# Mutating a minibinder against KorC

The target is the bacterial protein KorC.

Target sequence: MSENNTEVIRGLIEAGTFNGYTLVNGEDWQKPTPQEIELVRALIPMTDIQLANRLDVDERTIRKWKSGQTRMVYTTWCCLCWLAGLGMPLDKIISG

Starting binder: SEEEELEEELEELIDRLERKQQKDRADMRNYIRELEEVDPEKAEREERIFQENFFMVAGVFNRAERALEKKAKNYPNKEELIEKLEELLRQ

Co-folded model of the target and the binder:
Amino acid sequence: MSENNTEVIRGLIEAGTFNGYTLVNGEDWQKPTPQEIELVRALIPMTDIQLANRLDVDERTIRKWKSGQTRMVYTTWCCLCWLAGLGMPLDKIISG
Amino acid sequence: SEEEELEEELEELIDRLERKQQKDRADMRNYIRELEEVDPEKAEREERIFQENFFMVAGVFNRAERALEKKAKNYPNKEELIEKLEELLRQ
Repeated sequence: MSENNTEVIRGLIEAGTFNGYTLVNGEDWQKPTPQEIELVRALIPMTDIQLANRLDVDERTIRKWKSGQTRMVYTTWCCLCWLAGLGMPLDKIISG
Repeated sequence: SEEEELEEELEELIDRLERKQQKDRADMRNYIRELEEVDPEKAEREERIFQENFFMVAGVFNRAERALEKKAKNYPNKEELIEKLEELLRQ
């Protein structure tokens, strides 16, 4: 089930509903939209309380990412991707 | 306005550390890919250590962002956060 999260995201990239440049390393990185954050969040098998504790954020911050009220920084985005099982990003998602 | 200077310094350090994190992740990805071919168990350990460092840094960012919100009472010491960010930039 969760082993295929990479394939889920790949399918969304191919469908044009997920920007693959959110998953690249380095200066080419483009920050995710609130919708893309929600899609990755949905792949993480944690409650909001568990996720907030893991990231050392307030639970309300998670909701603010979804609404676009709080910026998503690169470091935190990488952490979300790792928790979602997407790995050290992205050569497998993009290069495949 | 001394508070404004601390806030400006904190914002600058956050931006610098973000750029460092982007570069460090790119470098680590290349290292792990090469290491995985010769020592996959070490590659897994190195990746895990790197990930845990990223989680720790994310926590520092979150505390710094809260310090900039200006609404909180009894808020984190901005000078302490600046020192921590400078320490992380030196790694």

All structures and binding changes here come from computer prediction, and none has been measured.

## 1. How does Phe54Leu/Glu65Ile compare with the starting binder?

The mutant ranks better and becomes the reference. Both mutations lie in binder helix 2. Phe54 rests against target Tyr74, Thr75, Cys78 and Trp82, whereas the smaller leucine keeps only Thr75. Ile65 gives up a salt bridge to target Arg71 and hardly reaches the surface. Meanwhile, binder Glu18 pairs with that arginine, and binder Glu47 and Phe55 replace Phe50 against target Trp82. The benefit may come from this repacking, though neither mutation can be credited alone.

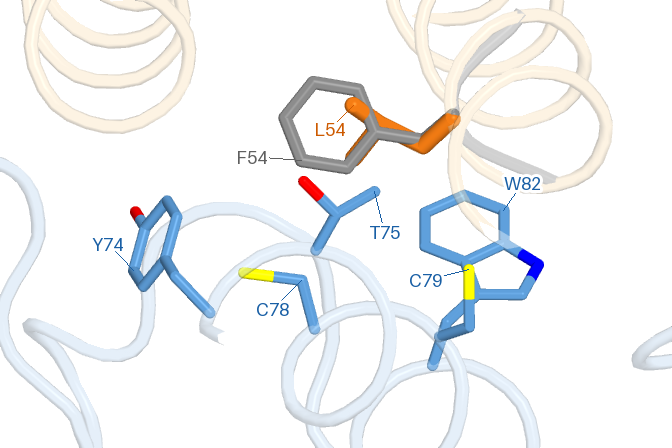
Phe54Leu beside target Tyr74, Thr75, Cys78 and Trp82, with the old side chain gray, the new one orange and target residues blue. Each close-up shows one of several predicted models, with close polar atoms joined by dashes; the text follows the consensus of the predictions, so the two can differ.

## 2. What does Asp15Glu/Gln51Thr do?

Predicted affinity is lower. In helix 1, Asp15 forms a salt bridge with target Arg71, but the longer glutamate finds no stable partner. In helix 2, Thr51 touches target Trp82 just as glutamine does. Binder Glu18 and Glu52 also lose their bridges to target Arg71 and Arg54, so weakened charge pairing is a plausible cause.

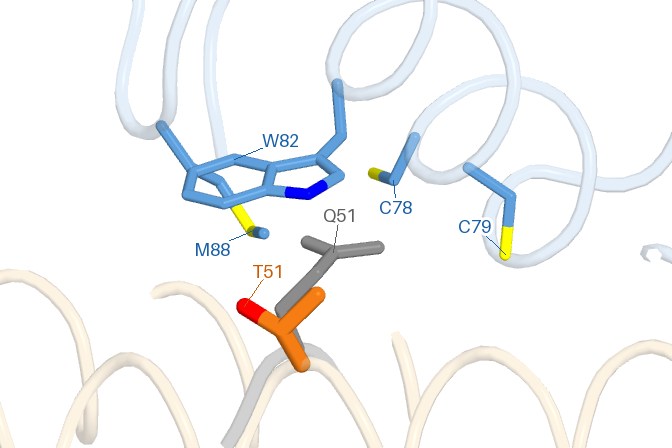
Gln51Thr near target Cys78, Cys79, Trp82 and Met88.

## 3. What happens with Arg25Leu/Phe55Trp?

The modelled interaction gets much weaker. From helix 1, Arg25 hydrogen-bonds to target Asn25 and Tyr74 and lies along Cys78 and Met88. Leucine cannot make those bonds and touches only target Tyr74 and Leu90. Binder Phe55 fills a largely hydrophobic patch formed by target Arg54, Leu55, Cys79, Trp82 and Leu83. The bulkier tryptophan loses target Trp82, suggesting a poorer fit.

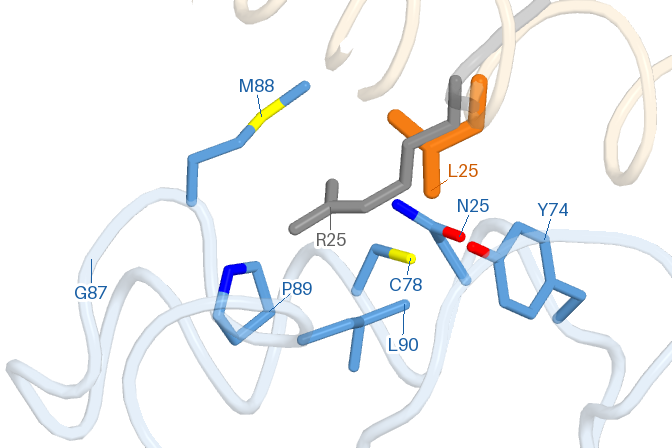
Arg25Leu among target Asn25, Tyr74, Cys78, Met88 and Leu90.

## 4. Where does Arg25His/Glu69Asp rank?

It ranks about level with the reference, which is retained. His25 keeps only target Tyr74. In helix 2, Asp69 exchanges a hydrogen bond to target Thr70 for a salt bridge to Lys64. Binder Gln51 gains a hydrogen bond to target Trp82, while Glu47 loses one to the target Met88 backbone. Gains and losses may cancel, and Arg25 is evidently replaceable in this combination.

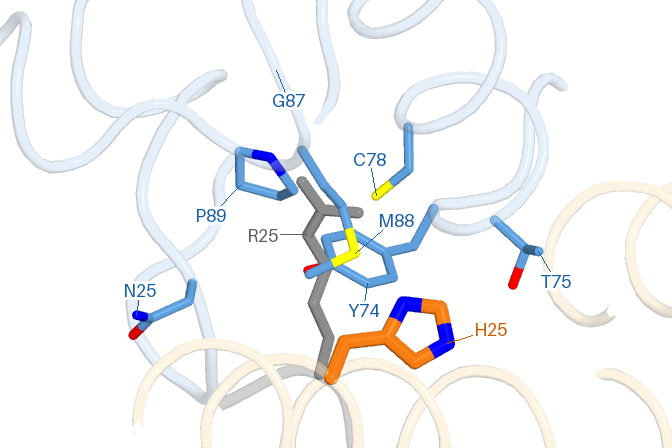
Arg25His near target Asn25, Tyr74, Cys78 and Met88.

## 5. What about Gln22Leu/Phe55Gln?

This mutant ranks far worse, and its placement on the target is uncertain. In the reference, Gln22 of helix 1 lies against target Gly26 and Tyr74. Leucine removes its polar tip, while glutamine at binder position 55 offers an amide to a mostly oily patch. Either mismatch could be responsible.

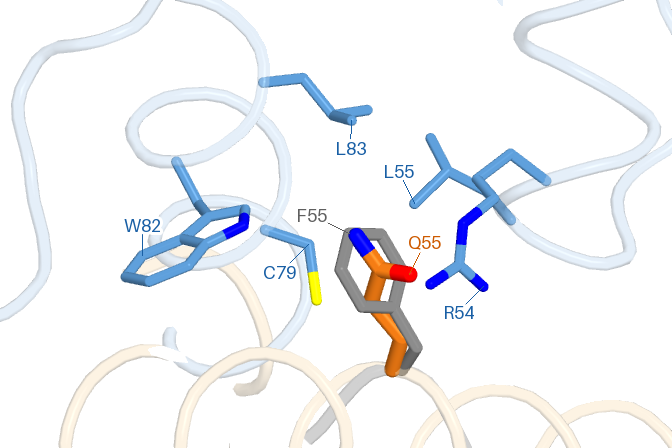
Phe55Gln laid onto the reference pose, with target Arg54, Leu55, Cys79, Trp82 and Leu83.

## 6. How does Glu18Arg/Ala58Ser fare?

Predicted affinity is much lower, with no reliable binding arrangement. Glu18, in helix 1, normally pairs with target Arg71 and accepts a hydrogen bond from the Tyr74 backbone. Arginine would forfeit both and bring like charges together. In helix 2, serine adds a hydroxyl where Ala58 sits against target Thr75, which may also be costly.

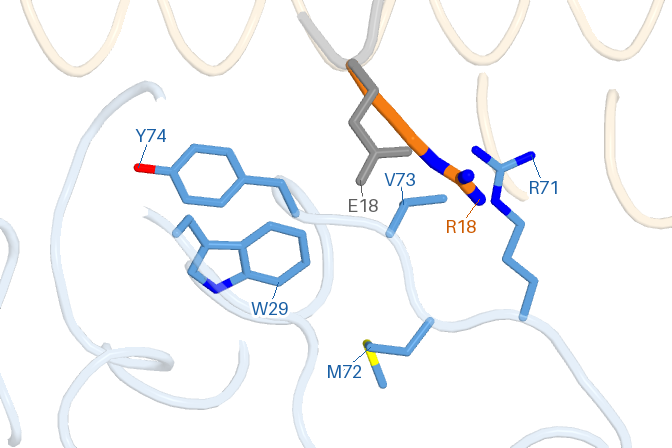
Glu18Arg laid onto the reference pose, near target Arg71, Val73 and Tyr74.

## 7. What follows from Glu11Asp/Phe55Leu?

The ranking falls steeply, and the complex cannot be modelled with confidence. Shortening Glu11, in helix 1, could put its salt bridge to target Arg71 out of reach. Leucine keeps binder position 55 hydrophobic but lacks the broad ring that spans from target Arg54 to Trp82, so greasiness alone may not suffice there.

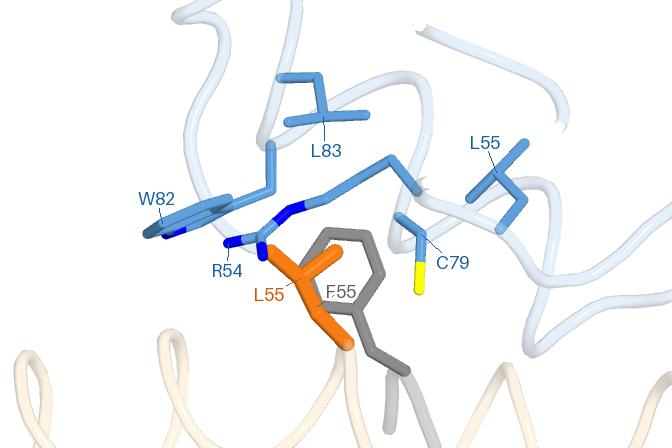
Phe55Leu with target Arg54, Leu55, Cys79, Trp82 and Leu83.

## 8. What does Arg29Leu/Leu54Thr do?

The modelled interaction gets far weaker, and no dependable pose emerges. In the reference, Arg29 of helix 1 lies against target Asn25 and Pro89 and forms a salt bridge with Asp91. Leucine has neither its reach nor its charge. Threonine is smaller, more polar and less helix-friendly than binder Leu54, so it might also disturb the packing against target Thr75.

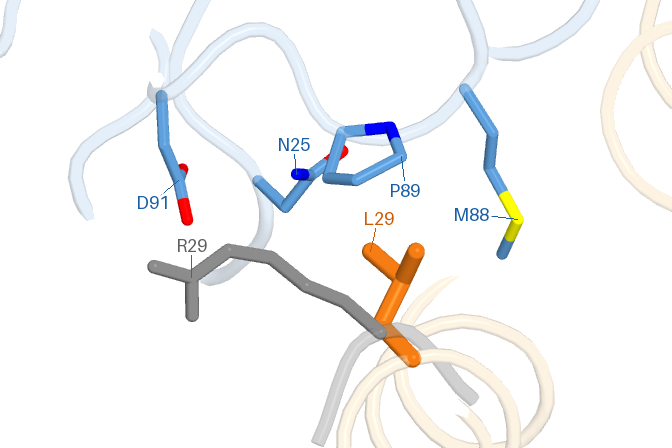
Arg29Leu laid onto the reference pose, near target Asn25, Pro89 and Asp91.

## 9. How does Arg29Trp/Phe61Ala fare?

Predicted affinity is higher, and this mutant becomes the reference. Binder Trp29 loses the bridge to target Asp91 but lies against Pro89 and Lys92, whose ring and long carbon chain suit an aromatic partner. In helix 2, Phe61 covers target Val73 and Thr75, while alanine merely grazes Val73. Binder Ile65 now settles against target Arg71. The new aromatic contact, the reduced bulk, or both could explain the gain.

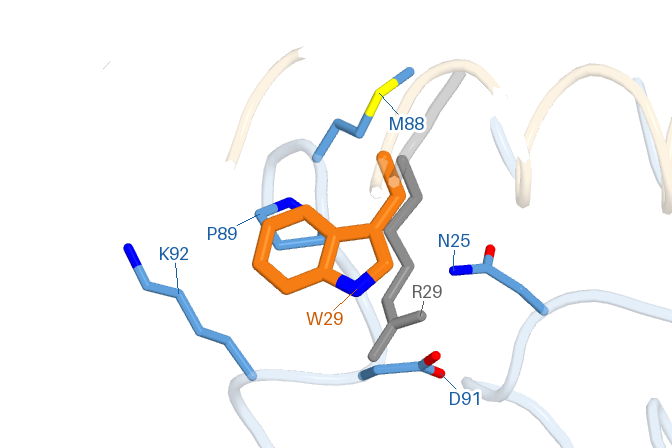
Arg29Trp near target Pro89, Asp91 and Lys92.

## 10. What happens with Arg25His/Ala61Phe?

The mutant ranks worse. Phe61 recovers target Val73 and Thr75. His25 hydrogen-bonds to target Tyr74 and keeps Cys78, but gives up Asn25, Met88 and Leu90. Binder Met28 and Glu47 also lose packing and a hydrogen bond, respectively, at target Met88. Since histidine is tolerated in mutant 4, the restored ring or the changed surroundings may matter here.

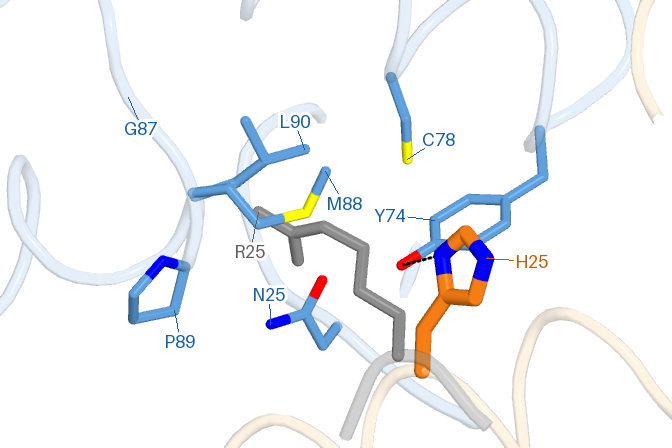
Arg25His among target Asn25, Tyr74, Cys78, Met88 and Leu90.

## 11. And with Gln51Arg/Ala61Phe?

The modelled interaction gets weaker. Arg51 extends beyond target Trp82 to Gly87 and Met88, and Phe61 again covers Val73 and Thr75, yet binder Glu18 loses its packing against target Tyr74. More contact need not mean a better fit. Both mutants that restore Phe61 rank worse, which points toward a small residue there without isolating the effect.

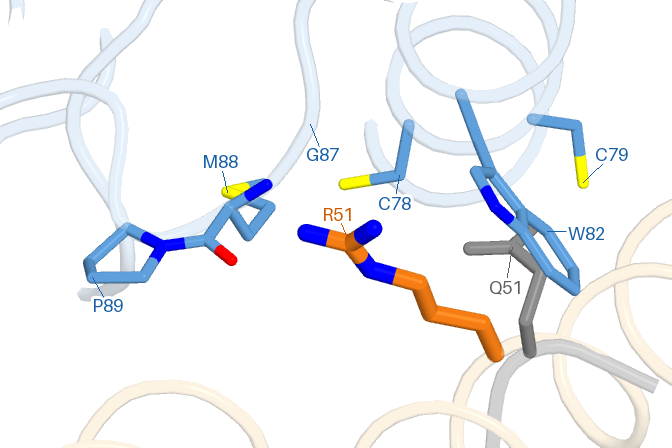
Gln51Arg near target Trp82, Gly87 and Met88.

## 12. Where does Gln21Asp/Glu69Asp rank?

It ranks worse than the reference. In helix 1, Gln21 only brushes target Tyr74 and Thr75, whereas aspartate hydrogen-bonds to Thr75. Asp69 again switches from target Thr70 to Lys64. However, binder Arg25 loses its bond to target Asn25 and its contact with Cys78, and binder Met28 leaves target Met88. The new polar links may come at the expense of helix 1's fit.

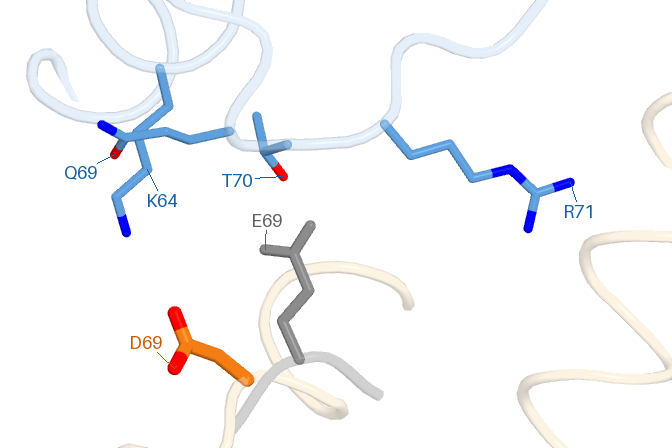
Glu69Asp with target Lys64, Gln69, Thr70 and Arg71.

## 13. What does Glu11Arg/Phe55Met do?

Predicted affinity is lower. Binder position 11 has no lasting contact before or after, and Met55 touches the same target residues as phenylalanine, so the direct contacts do not explain the drop. Elsewhere, binder Trp29 loses target Lys92 and binder Glu47 loses target Trp82. Flexible methionine may hold the patch less firmly, or the added positive charge may be unwelcome near target Arg71.

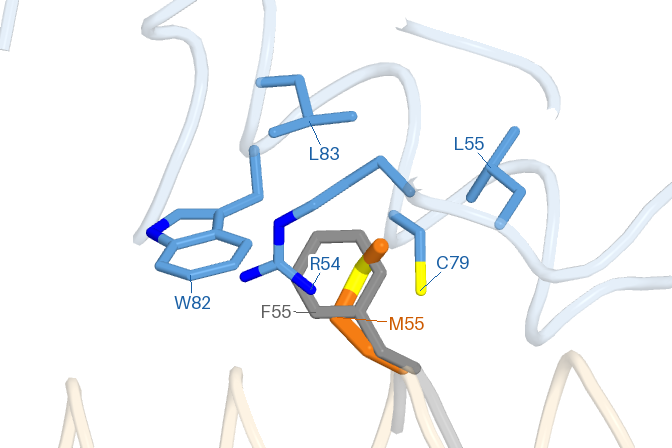
Phe55Met with target Arg54, Leu55, Cys79, Trp82 and Leu83.

## 14. What follows from Arg63Val/Arg66Trp?

The modelled interaction gets much weaker. Both mutations are in helix 2. Val63 loses the salt bridge to target Asp56. Arg66 only skims the target's acidic stretch around Asp56 and Asp58, but Trp66 lands on target Leu55 and Cys79 as the binder shifts position. Contacts with target Met88 and Pro89 are lost, suggesting that the new arrangement sacrifices the other end of the interface.

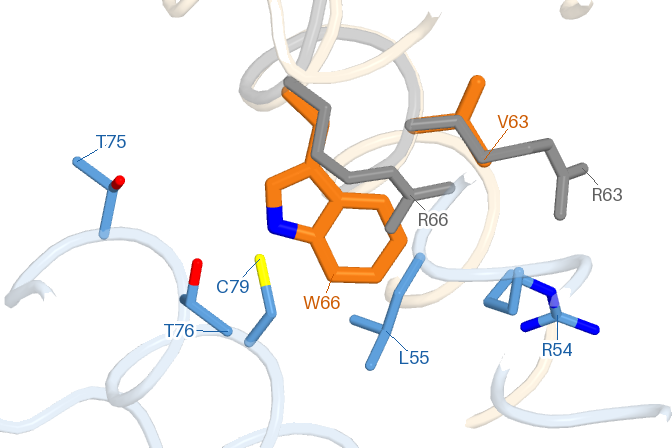
Arg66Trp and Arg63Val, with the old binder laid onto the new pose, near target Arg54, Leu55, Thr75 and Cys79.

## 15. What about Gln22Ser/Gly59Trp?

This mutant ranks far worse and has no trustworthy placement. Gln22 lies against target Gly26, Trp29 and Tyr74, a span serine is probably too short to cover. Its hydrogen bond to target Gly26 uses backbone atoms, so it need not depend on glutamine. In helix 2, Gly59 sits just off target Leu55 and Asp56, where tryptophan may not have room.

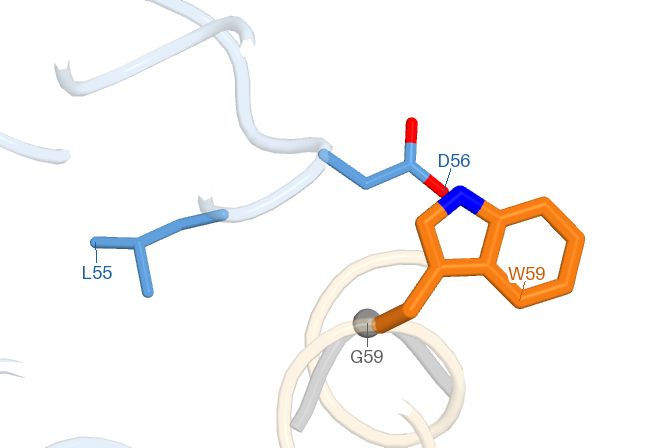
Gly59Trp laid onto the reference pose, beside target Leu55 and Asp56.

## 16. How does Met28Leu/Glu69Lys fare?

Predicted affinity is much lower. In helix 1, Met28 reaches target Met88, but the shorter, branched leucine makes no stable contact. Lys69 loses the hydrogen bond to target Thr70 and brings positive charge toward Lys64 and Arg71. Binder Glu47 also lets go of target Met88, so the mutant appears to loosen at both ends.

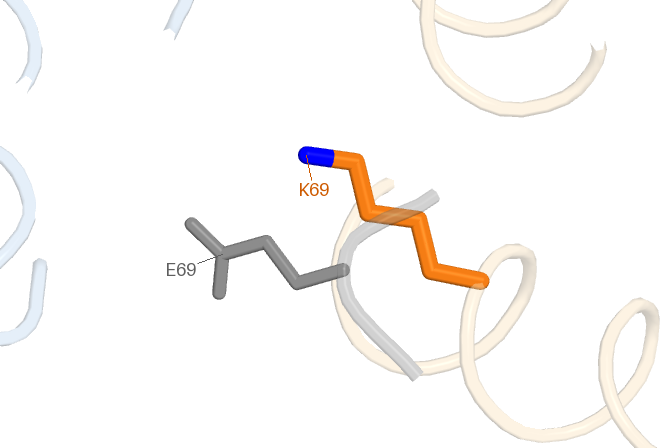
Glu69Lys, with the old binder laid onto the new pose and no target residue close enough to draw.

## 17. What happens with Phe55Leu/Arg66Lys?

The ranking drops sharply. Leucine at binder position 55 keeps target Arg54 and Cys79 but loses Leu55, Trp82 and Leu83. Lys66 has no steady partner, though the arginine it replaces is itself only marginally in contact. Together with mutant 7, this suggests that leucine underfills the patch, although it is never tested alone.

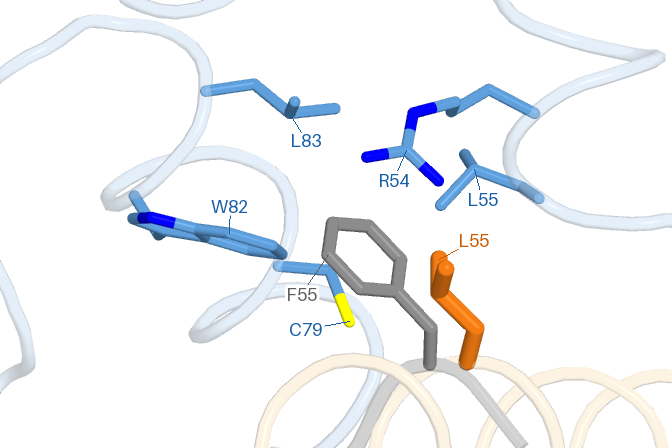
Phe55Leu near target Arg54, Leu55, Cys79, Trp82 and Leu83.

## 18. What does Ile14Leu/Ile65Glu do?

The modelled interaction gets weaker. In helix 1, Ile14 grazes target Arg71 and Val73, and leucine grazes only Arg71. Glu65 keeps the packing against target Arg71 and restores the original salt bridge, so the contacts offer little explanation. With binder Asp15 already serving that arginine in the reference, another acid may add little.

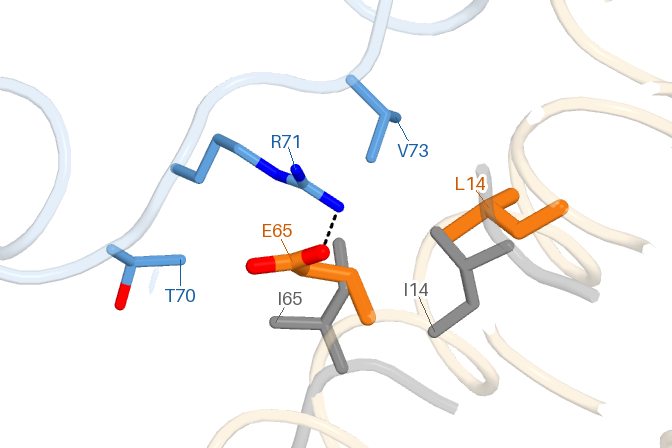
Ile65Glu and Ile14Leu near target Thr70, Arg71 and Val73.

## What does KorC want from a binder?

The best design is mutant 9, which carries Phe54Leu/Glu65Ile and Arg29Trp/Phe61Ala. It ranks better than the start, and its interface is predicted with confidence.

Final binder: SEEEELEEELEELIDRLERKQQKDRADMWNYIRELEEVDPEKAEREERIFQENLFMVAGVANRAIRALEKKAKNYPNKEELIEKLEELLRQ

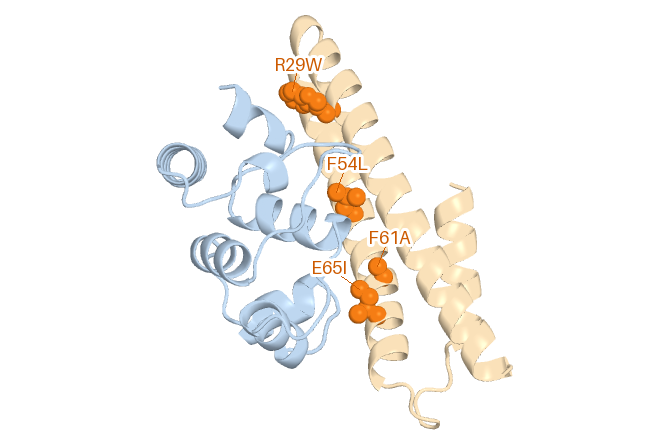
The whole final complex, with the target pale blue, the binder pale orange and side chains that differ from the start as orange spheres.

Because every mutation comes with a partner, preferences at single positions remain inferences. The predictions most consistently favor phenylalanine at binder position 55, against target Arg54, Leu55, Cys79, Trp82 and Leu83. Around target Val73 and Thr75, they favor modest hydrophobic side chains: binder Leu54, Val57, Ala58 and Ala61. Along the target's Met88 to Lys92 loop, they favor long or broad ones: binder Arg25, Met28, Trp29 and Glu47.

At the edges, the favored design places binder Gln22 and Glu18 against target Tyr74, Asp15 and Ile65 at target Arg71, Glu52 at target Arg54, Arg63 at target Asp56, and Glu69 at target Thr70. The predictions argue against replacing binder Phe55, adding bulk at binder positions 59, 61 or 66, or putting positive charge near target Arg71. An extra salt bridge or hydrogen bond does not by itself raise predicted affinity.